Designing a nanobody against toxin YoeB

The target is toxin YoeB from Cytophagales: MAKKVRWTTIAINDRVAIYKYWLLRNQSDHFPEKLEQLFEKSAFLISIFPKIGAQTNYRNVYSKVVREYKIFYRITEDEIQILRVWDSRRNPDSLAL

The starting nanobody, numbered sequentially along its chain, is: QVQLQESGGGLVQAGGSLRLSCTTSGRITDNYIDSWFRQAPGEEREFVGAILRKDGETLYADSVKGRFTISRDNAKNTFYLQMNSLKTEDTAVYYCAALEIVGKRYAPGNRFYWGQGTQVTVSS

The two are predicted to dock like this:
């Protein structure tokens, strides 16, 4: 049974920032559009198979790798909450969930 | 409408390999996700991995990544679980399943089709 997926405002802002970064860097929307498709596909798959991500140290919070990024999400009774889209190469101490 | 039959289970020593097969019959389309689950005694059924028929993408539970590989032979309507570097904690009844995809972001939860299960026992 697929759970409802909710993107938090912070996670949406993460996606916007990633999009802008690649658009500016590549001077093309090809790669940032591809990343957006991968993020949406990942959310769909998480809704069906919530346990495809690795457990984190945070209660009921999992992470799934998507290229160089991690999608952090929480499993609740009613829904999947997408908390962050995080560059896996950044210092994890700056991660706020 | 879809029937699934597992084969290939058995007894294997730790560190060994085993290949499970799941043959599907009935409605044959690409709007399914083929998957493997397992259940050890006294535990809940656990996701192992999946393959999307449409594009061949594979997904794995963290506990089996790097050791298990899922593949599909469309001509034979069969998908496989190749299990390498087996551990005693991999001992379980393995079930194949096919999830029919209806709609986009979410499918009704009652659209899983299940096989009957095949025992895998890993001895030390």
């Amino acid at each position: 049974m697929a759970k409802k997926v909710r993107w938090t405002t912070i996670a949406i802002n993460d996606r916007v920032a990633i999009y802008k970064y690649w658009l500016l860097r590549n001077q093309s929307d090809h790669f940032p559009e591809k990343l957006e498709q991968l993020f949406e596909k990942s959310a769909f798959l998480i809704s069906i198979f919530p346990k495809i991500g690795a457990q984190t140290n945070y209660r009921n919070v999992y992470s799934k790798v998507v290229r160089e990024y991690k999608i952090f999400y929480r499993i609740t009774e009613d829904e999947i909450q997408i908390l962050r889209v995080w560059d896996s190469r950044r210092n994890p101490d700056s991660l706020a969930l | 409408q879809v029937q699934l039959q597992e084969s290939g289970g058995g007894l294997v020593q730790a560190g060994g390999s085993l290949r499970l097969s799941c043959t599907t019959s009935g409605r044959i389309t690409d709007n399914y996700i083929d998957s493997w689950f397992r259940q050890a005694p006294g535990e809940e059924r656990e996701f192992v991995g999946a393959i999307l028929r449409k594009d061949g993408e594979t997904l794995y539970a963290d506990s089996v990544k790097g050791r298990f590989t899922i593949s599909r032979d469309n001509a034979k309507n069969t998908f496989y679980l190749q299990m390498n570097s087996l551990k005693t904690e991999d001992t379980a009844v393995y079930y194949c399943a096919a999830l029919e995809i209806v709609g986009k972001r979410y499918a009704p939860g009652n659209r899983f089709y299940w096989g009957q299960g095949t025992q895998v026992t890993v001895s030390s």

All structures and binding effects here are computed predictions, untested by experiment.

Q: The binder's Tyr106, in the CDR3 loop, only grazes target Phe44, and its Asn110, in the same loop, has no lasting contact. Could you say whether changing tyrosine 106 to valine and asparagine 110 to serine is favourable for binding?

A: Yes, the prediction is favourable, and this design becomes the baseline. Val106 rests against target Ile48, while the binder's Ile101 and Phe112 gain contacts with target Phe44 and Phe49, respectively. Ser110 still has no regular partner on the target. A smaller side chain at 106 may let the loop settle closer, though neither change can be credited alone.

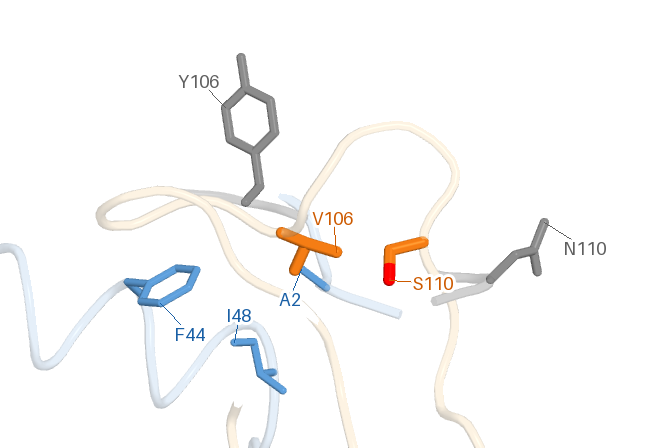
Tyrosine 106 to valine and asparagine 110 to serine near target Ala2, Phe44 and Ile48, with the old binder overlaid on the new pose, old side chains gray, new ones orange and target residues blue. Here and below, any dashes link polar atoms that lie close in one sampled model; the text follows the consensus of the predictions, so the two can differ.

Q: In CDR1, Ile33 lies against target Phe49, and in CDR2, Glu57 forms a salt bridge with target Lys41. After changing isoleucine 33 to glutamine and glutamate 57 to leucine, does the nanobody bind more or less avidly?

A: Far less avidly, by prediction, so the baseline stays. No reliable bound arrangement emerges. Making a hydrophobic contact polar and removing a charge pair could each be costly, and this design cannot separate the two effects.

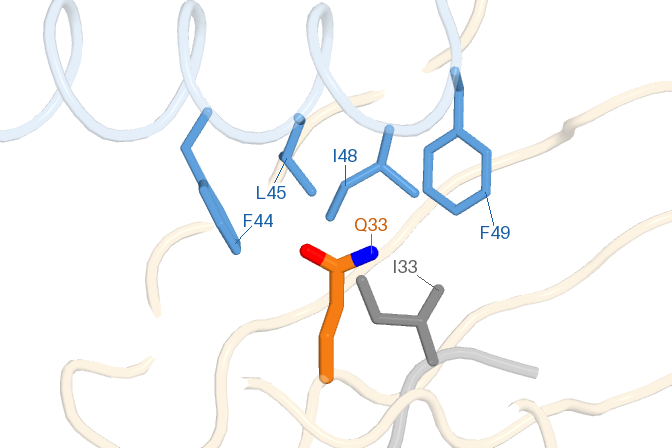
Isoleucine 33 to glutamine, beside target Phe44, Leu45, Ile48 and Phe49.

Q: Suppose only the binder's Ile33, which touches target Phe49, is altered. Is isoleucine 33 to tyrosine predicted to strengthen or weaken binding?

A: It is predicted to weaken it greatly, and the change is dropped. The binder can no longer be placed with confidence. Aromatic rings often pair well, but this spot probably lacks room for a ring.

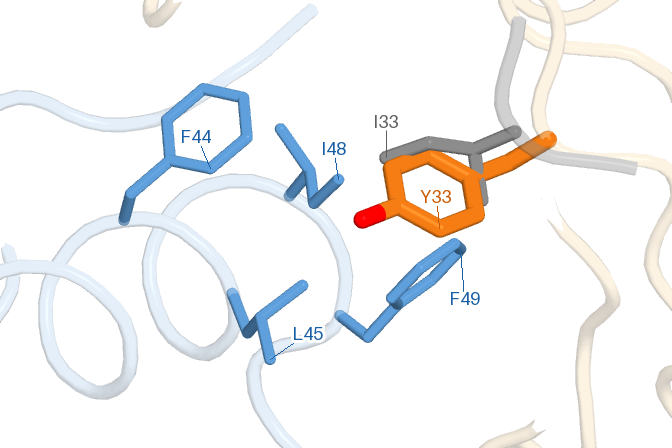
Isoleucine 33 to tyrosine, with target Phe44, Leu45, Ile48 and Phe49.

Q: Leu59 in CDR2 touches target Leu45, Phe49 and Ile52. Does leucine 59 to tyrosine make this a weaker binder?

A: Yes, weaker in the prediction, so leucine stays. Tyrosine still reaches target Leu45 and Ile52 but loses Phe49, and the binder's Leu52 comes away from target Leu45. The rigid ring seems to fit this hydrophobic patch less well and to disturb a neighbour.

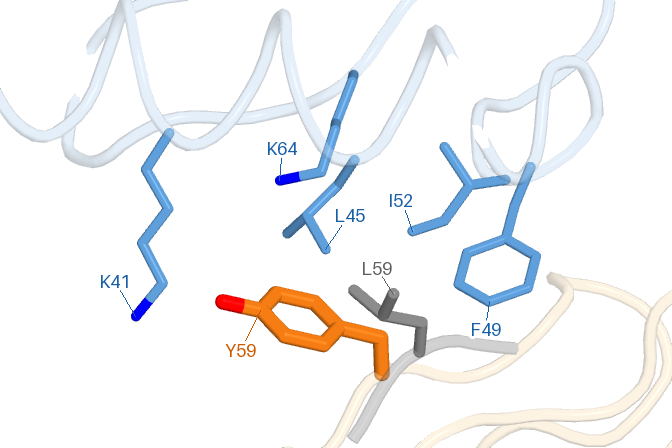
Leucine 59 to tyrosine, among target Leu45, Phe49 and Ile52.

Q: Phe112 in CDR3 sits against target Ile48 and Phe49. Is the interaction likely to be reinforced by phenylalanine 112 to isoleucine?

A: No, it is expected to be badly undermined, and the baseline stands. There is no dependable complex to inspect. Since isoleucine is also hydrophobic, the ring's reach and flat face may be what matter.

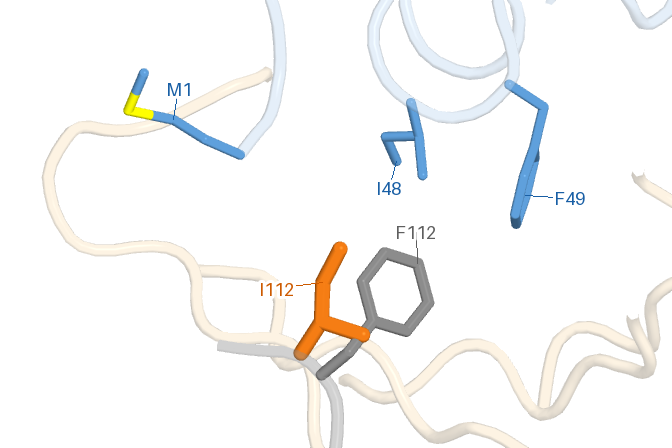
Phenylalanine 112 to isoleucine, near target Met1, Ile48 and Phe49.

Q: The binder's Leu59 and Phe112 both contact target Phe49; the first also meets target Leu45 and Ile52, and the second target Ile48. Would you keep or drop a design combining leucine 59 to tyrosine with phenylalanine 112 to tyrosine?

A: Drop it; predicted binding suffers severely, and the binder's placement becomes uncertain. The change at 59 does less harm alone, which suggests that the hydroxyl at 112 adds a penalty, perhaps by being buried without a hydrogen-bond partner.

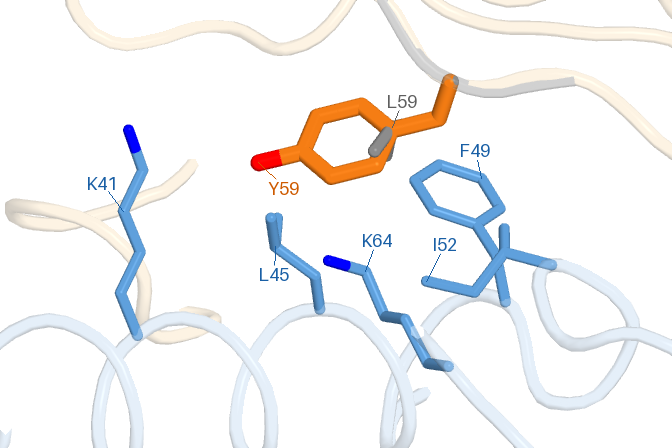
Leucine 59 to tyrosine, overlaid on the earlier design's pose, with target Leu45, Phe49 and Ile52.

Q: Ala50 in CDR2 meets target Phe49, while Arg105 in CDR3 just brushes target Phe44. Is alanine 50 to leucine, together with arginine 105 to tyrosine, favourable for binding?

A: No, it is computed to be strongly unfavourable, and neither change is kept. No trustworthy pose results. Leucine may crowd target Phe49 where a methyl group fits, but the change at 105 could also contribute.

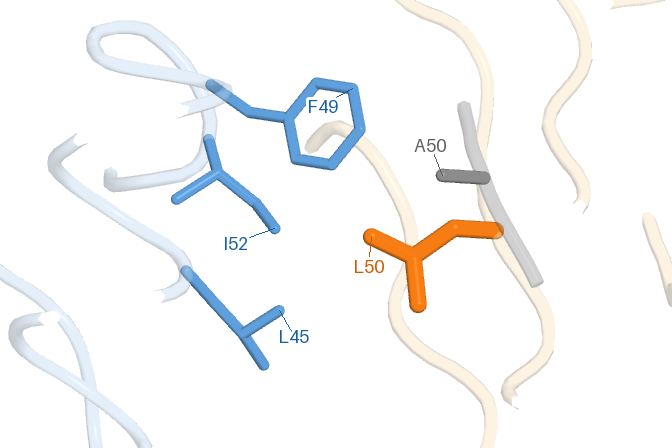
Alanine 50 to leucine, beside target Leu45, Phe49 and Ile52.

Q: Return to the binder's Ile33, resting on target Phe49. After isoleucine 33 to valine, does the nanobody bind more or less avidly?

A: Less avidly, the modelling suggests, so isoleucine remains. Valine preserves the contact with target Phe49, but with one carbon fewer it probably fills the space less completely. The loss is milder than with tyrosine, as if a small gap were easier to tolerate than extra bulk.

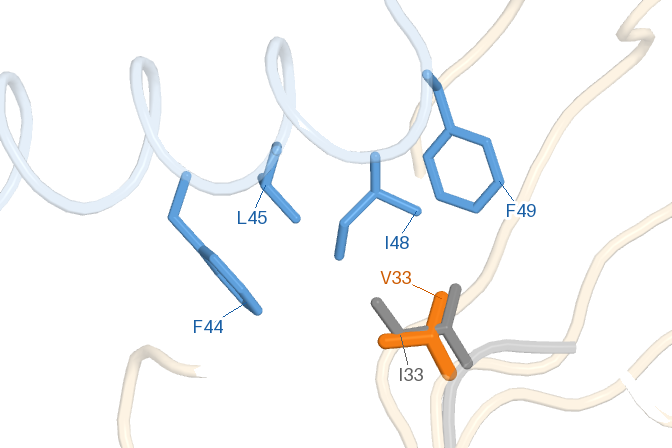
Isoleucine 33 to valine, near target Phe44, Leu45, Ile48 and Phe49.

Q: Leu99 in CDR3 leans on target Ile48, and Leu59 in CDR2 on target Leu45, Phe49 and Ile52. Is leucine 59 to tyrosine plus leucine 99 to valine predicted to strengthen or weaken binding?

A: It is predicted to weaken it, and both leucines stay. Tyr59 again misses target Phe49, and the binder's Leu52 again loses target Leu45. Val99 makes no steady contact, presumably being too short. Its own cost is unclear, because the change at 59 is already harmful alone.

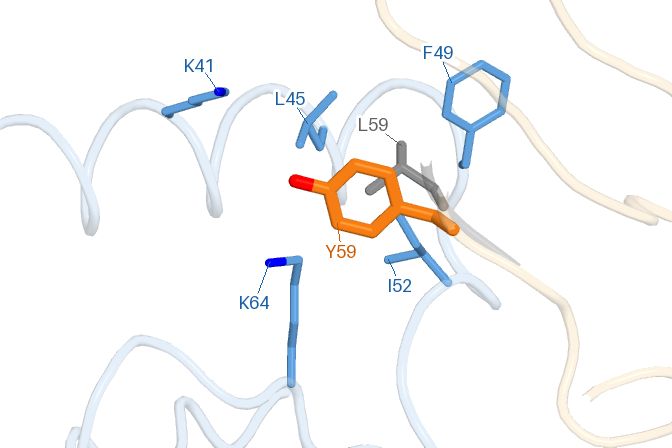
Leucine 59 to tyrosine, with target Lys41, Leu45, Phe49, Ile52 and Lys64.

Q: The binder's Ala50, in CDR2, lies against target Phe49. Does alanine 50 to valine, with nothing else altered, make this a weaker binder?

A: Yes, a much weaker one by prediction, and alanine is retained. The modelling finds no convincing way to seat the nanobody. Valine adds just two methyl groups, so the space beside target Phe49 appears very tight. That reading also fits the earlier design with leucine here.

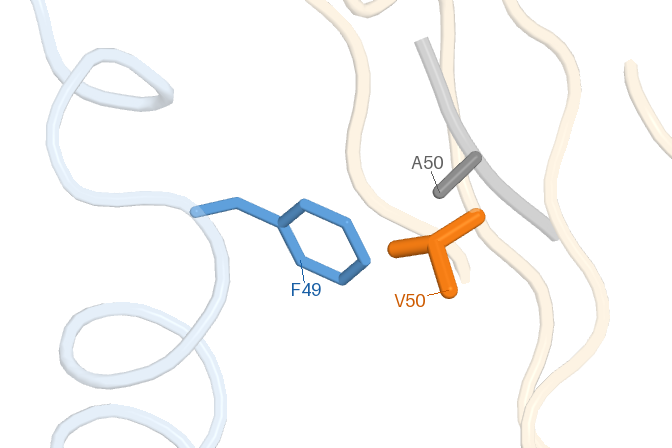
Alanine 50 to valine, next to target Phe49.

Q: Ile101 in CDR3 presses against target Phe44. Is the interaction likely to be reinforced by isoleucine 101 to leucine?

A: No, it is predicted to be undermined, and the baseline holds. Leucine still meets target Phe44, and the binder's Glu57 even gains packing against target Lys41. The contacts do not explain the loss. The two side chains have the same atoms but branch at different carbons, so a subtle difference in shape may be involved.

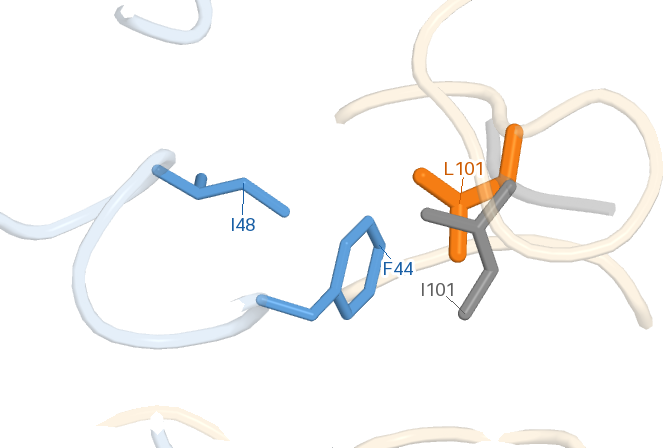
Isoleucine 101 to leucine, near target Phe44 and Ile48.

Q: Consider the reverse swap at the binder's Leu99, which lies on target Ile48. Would you keep or drop leucine 99 to isoleucine?

A: Drop it; computed binding falls sharply. The complex is too uncertain for its contacts to be read. Branching next to the backbone may suit this position poorly, but valine branches there too and the design carrying it suffers less, so the size of this loss is unexplained.

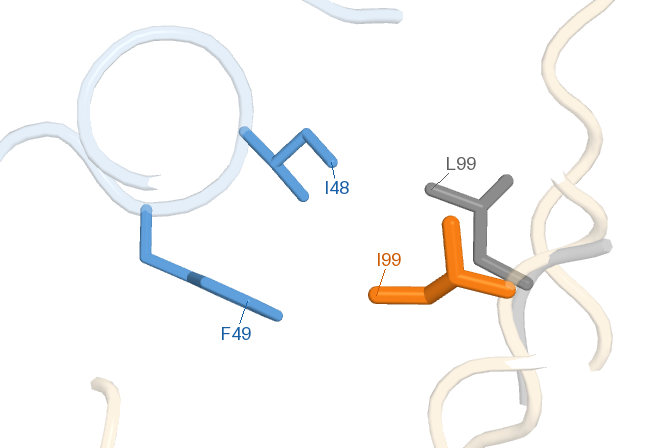
Leucine 99 to isoleucine, beside target Ile48 and Phe49.

Q: Arg111 in CDR3 makes only glancing contact with target Met1. Could you say whether arginine 111 to threonine is a favourable change for binding?

A: Yes, it is predicted to be favourable, and this design becomes the baseline. Thr111 touches target Met1 just as lightly, so the contacts offer no explanation. A shorter, uncharged side chain might help the loop position the neighbouring Phe112, though that is conjecture.

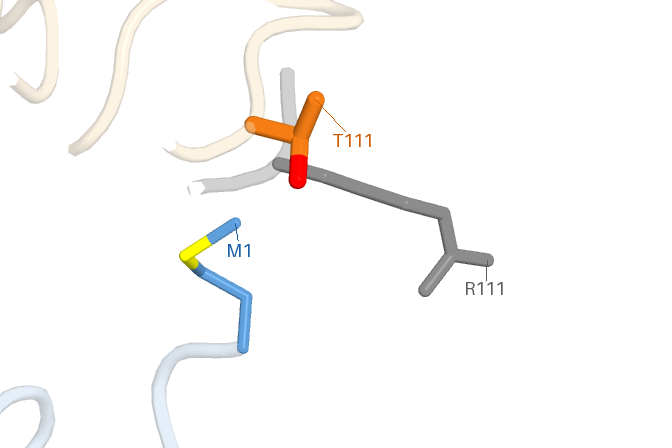
Arginine 111 to threonine, with target Met1.

Q: Leu52 in CDR2 rests on target Leu45. After leucine 52 to arginine, does the nanobody bind more or less avidly?

A: Much less avidly, according to the prediction, so the baseline is unchanged. No well-defined binding mode appears. Arginine probably brings a charge to a hydrophobic contact, where it would have to shed water, and it may also be repelled by nearby target Lys41.

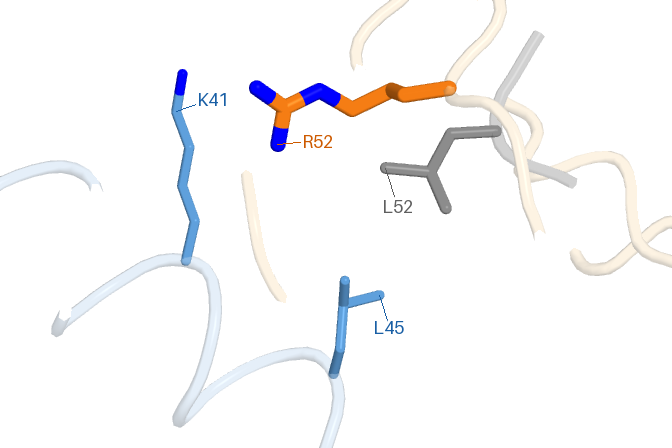
Leucine 52 to arginine, near target Lys41 and Leu45.

Q: The baseline still has Ile33 in CDR1 against target Phe49. Is isoleucine 33 to tryptophan predicted to strengthen or weaken binding?

A: It is predicted to weaken it drastically, and isoleucine stays. The nanobody's position on the target is left in doubt. Like tyrosine, tryptophan is probably too bulky. Taken with the valine result, this suggests that the site selects for size and shape as well as hydrophobicity.

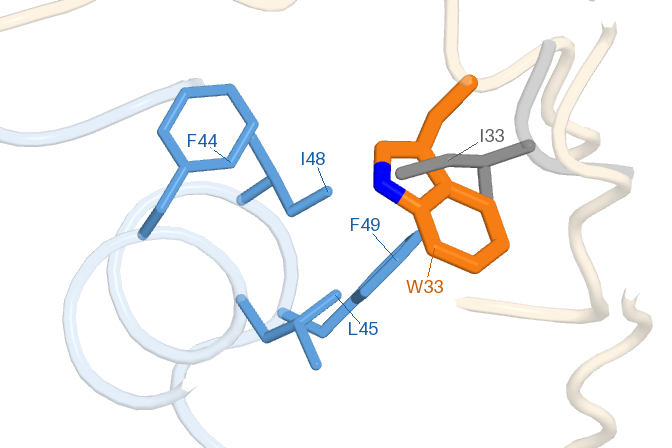
Isoleucine 33 to tryptophan, among target Phe44, Leu45, Ile48 and Phe49.

Q: Lys104 in CDR3 forms a hydrogen bond to the backbone of target Gln37 and lies along target Glu40, Lys41 and Phe44. Does lysine 104 to tyrosine make this a weaker binder?

A: No, a stronger one in the prediction, and it becomes the baseline. Tyr104 gives up the hydrogen bond and the contact with target Glu40 but stays against target Lys41 and Phe44. The binder's Val106 now reaches target Phe44 too. The ring probably offers a broader packing surface, and removing a positive charge beside target Lys41 may also help.

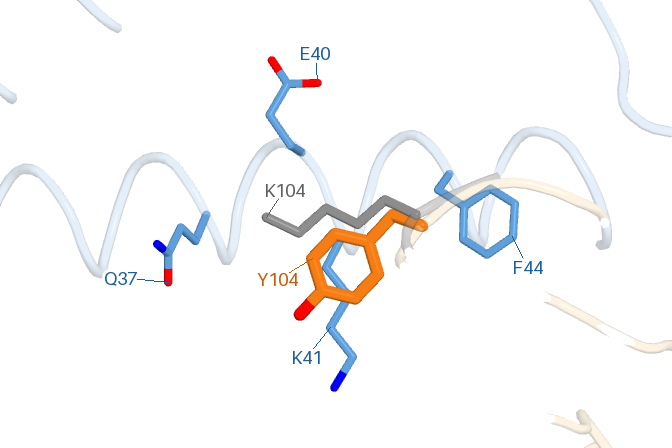
Lysine 104 to tyrosine, with target Gln37, Glu40, Lys41 and Phe44.

Q: Ser35 in CDR1 touches target Phe49, and Leu59 in CDR2 spans target Leu45, Phe49 and Ile52. Is the interaction likely to be reinforced by serine 35 to glutamate together with leucine 59 to glycine?

A: No, it is expected to be severely undermined, and neither change is carried forward. No credible complex is obtained. Glutamate would put a larger, charged group beside a nonpolar ring, while glycine removes a side chain that serves three target residues. Either or both could be responsible.

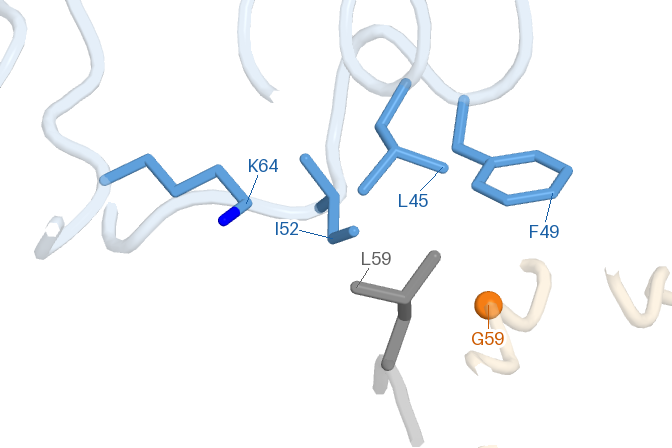
Leucine 59 to glycine, beside target Leu45, Phe49, Ile52 and Lys64.

The best design in the series combines lysine 104 to tyrosine, tyrosine 106 to valine, asparagine 110 to serine and arginine 111 to threonine, all in CDR3. Its predicted binding is far better than that of the starting nanobody, and its interface is modelled with moderate confidence.

Its sequence is: QVQLQESGGGLVQAGGSLRLSCTTSGRITDNYIDSWFRQAPGEEREFVGAILRKDGETLYADSVKGRFTISRDNAKNTFYLQMNSLKTEDTAVYYCAALEIVGYRVAPGSTFYWGQGTQVTVSS

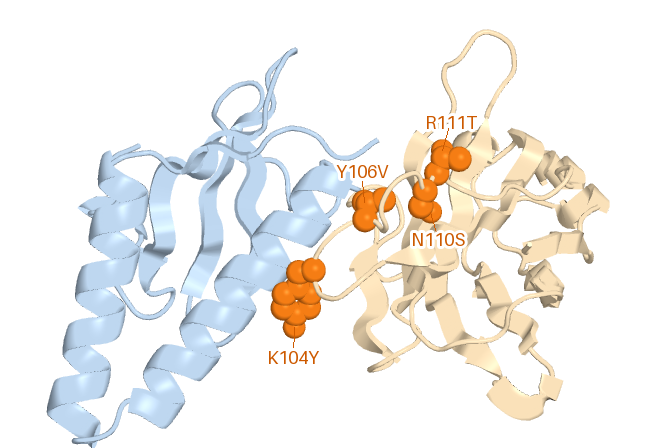
The whole final complex, with the target pale blue, the binder pale orange and the side chains that differ from the start as orange spheres.

What, then, does this target want from a binder? The predictions favour a closely fitted hydrophobic surface over the target's helical residues Phe44, Leu45 and Ile48 and the loop residues Phe49 and Ile52. Target Phe49 is the centre, surrounded by the binder's Ile33, Ser35, Ala50, Leu59 and Phe112, along with framework Phe37 and Phe47, which no design alters. Among the side chains tried, the preference is for isoleucine at 33, a small alanine at 50, leucine at 59 and phenylalanine at 112.

Around that centre, the predictions favour the binder's Leu52 on target Leu45, its Leu99 on target Ile48, and its Ile101 and an aromatic Tyr104 on target Phe44. A compact Val106 also fits here, although it is only assessed together with Ser110. On the polar side, the binder's Asp55 and Glu57 form salt bridges with target Lys41, and its framework Lys65 donates a hydrogen bond to the backbone of target Ile52. No design isolates the worth of those polar contacts.

The predictions argue against extra bulk around target Phe49 and against a positive charge facing target Leu45. Less certainly, they disfavour new polar groups in the hydrophobic centre. They also caution against treating leucine, isoleucine and valine as interchangeable, since even these conservative swaps lower predicted binding at binder positions 33, 99 and 101.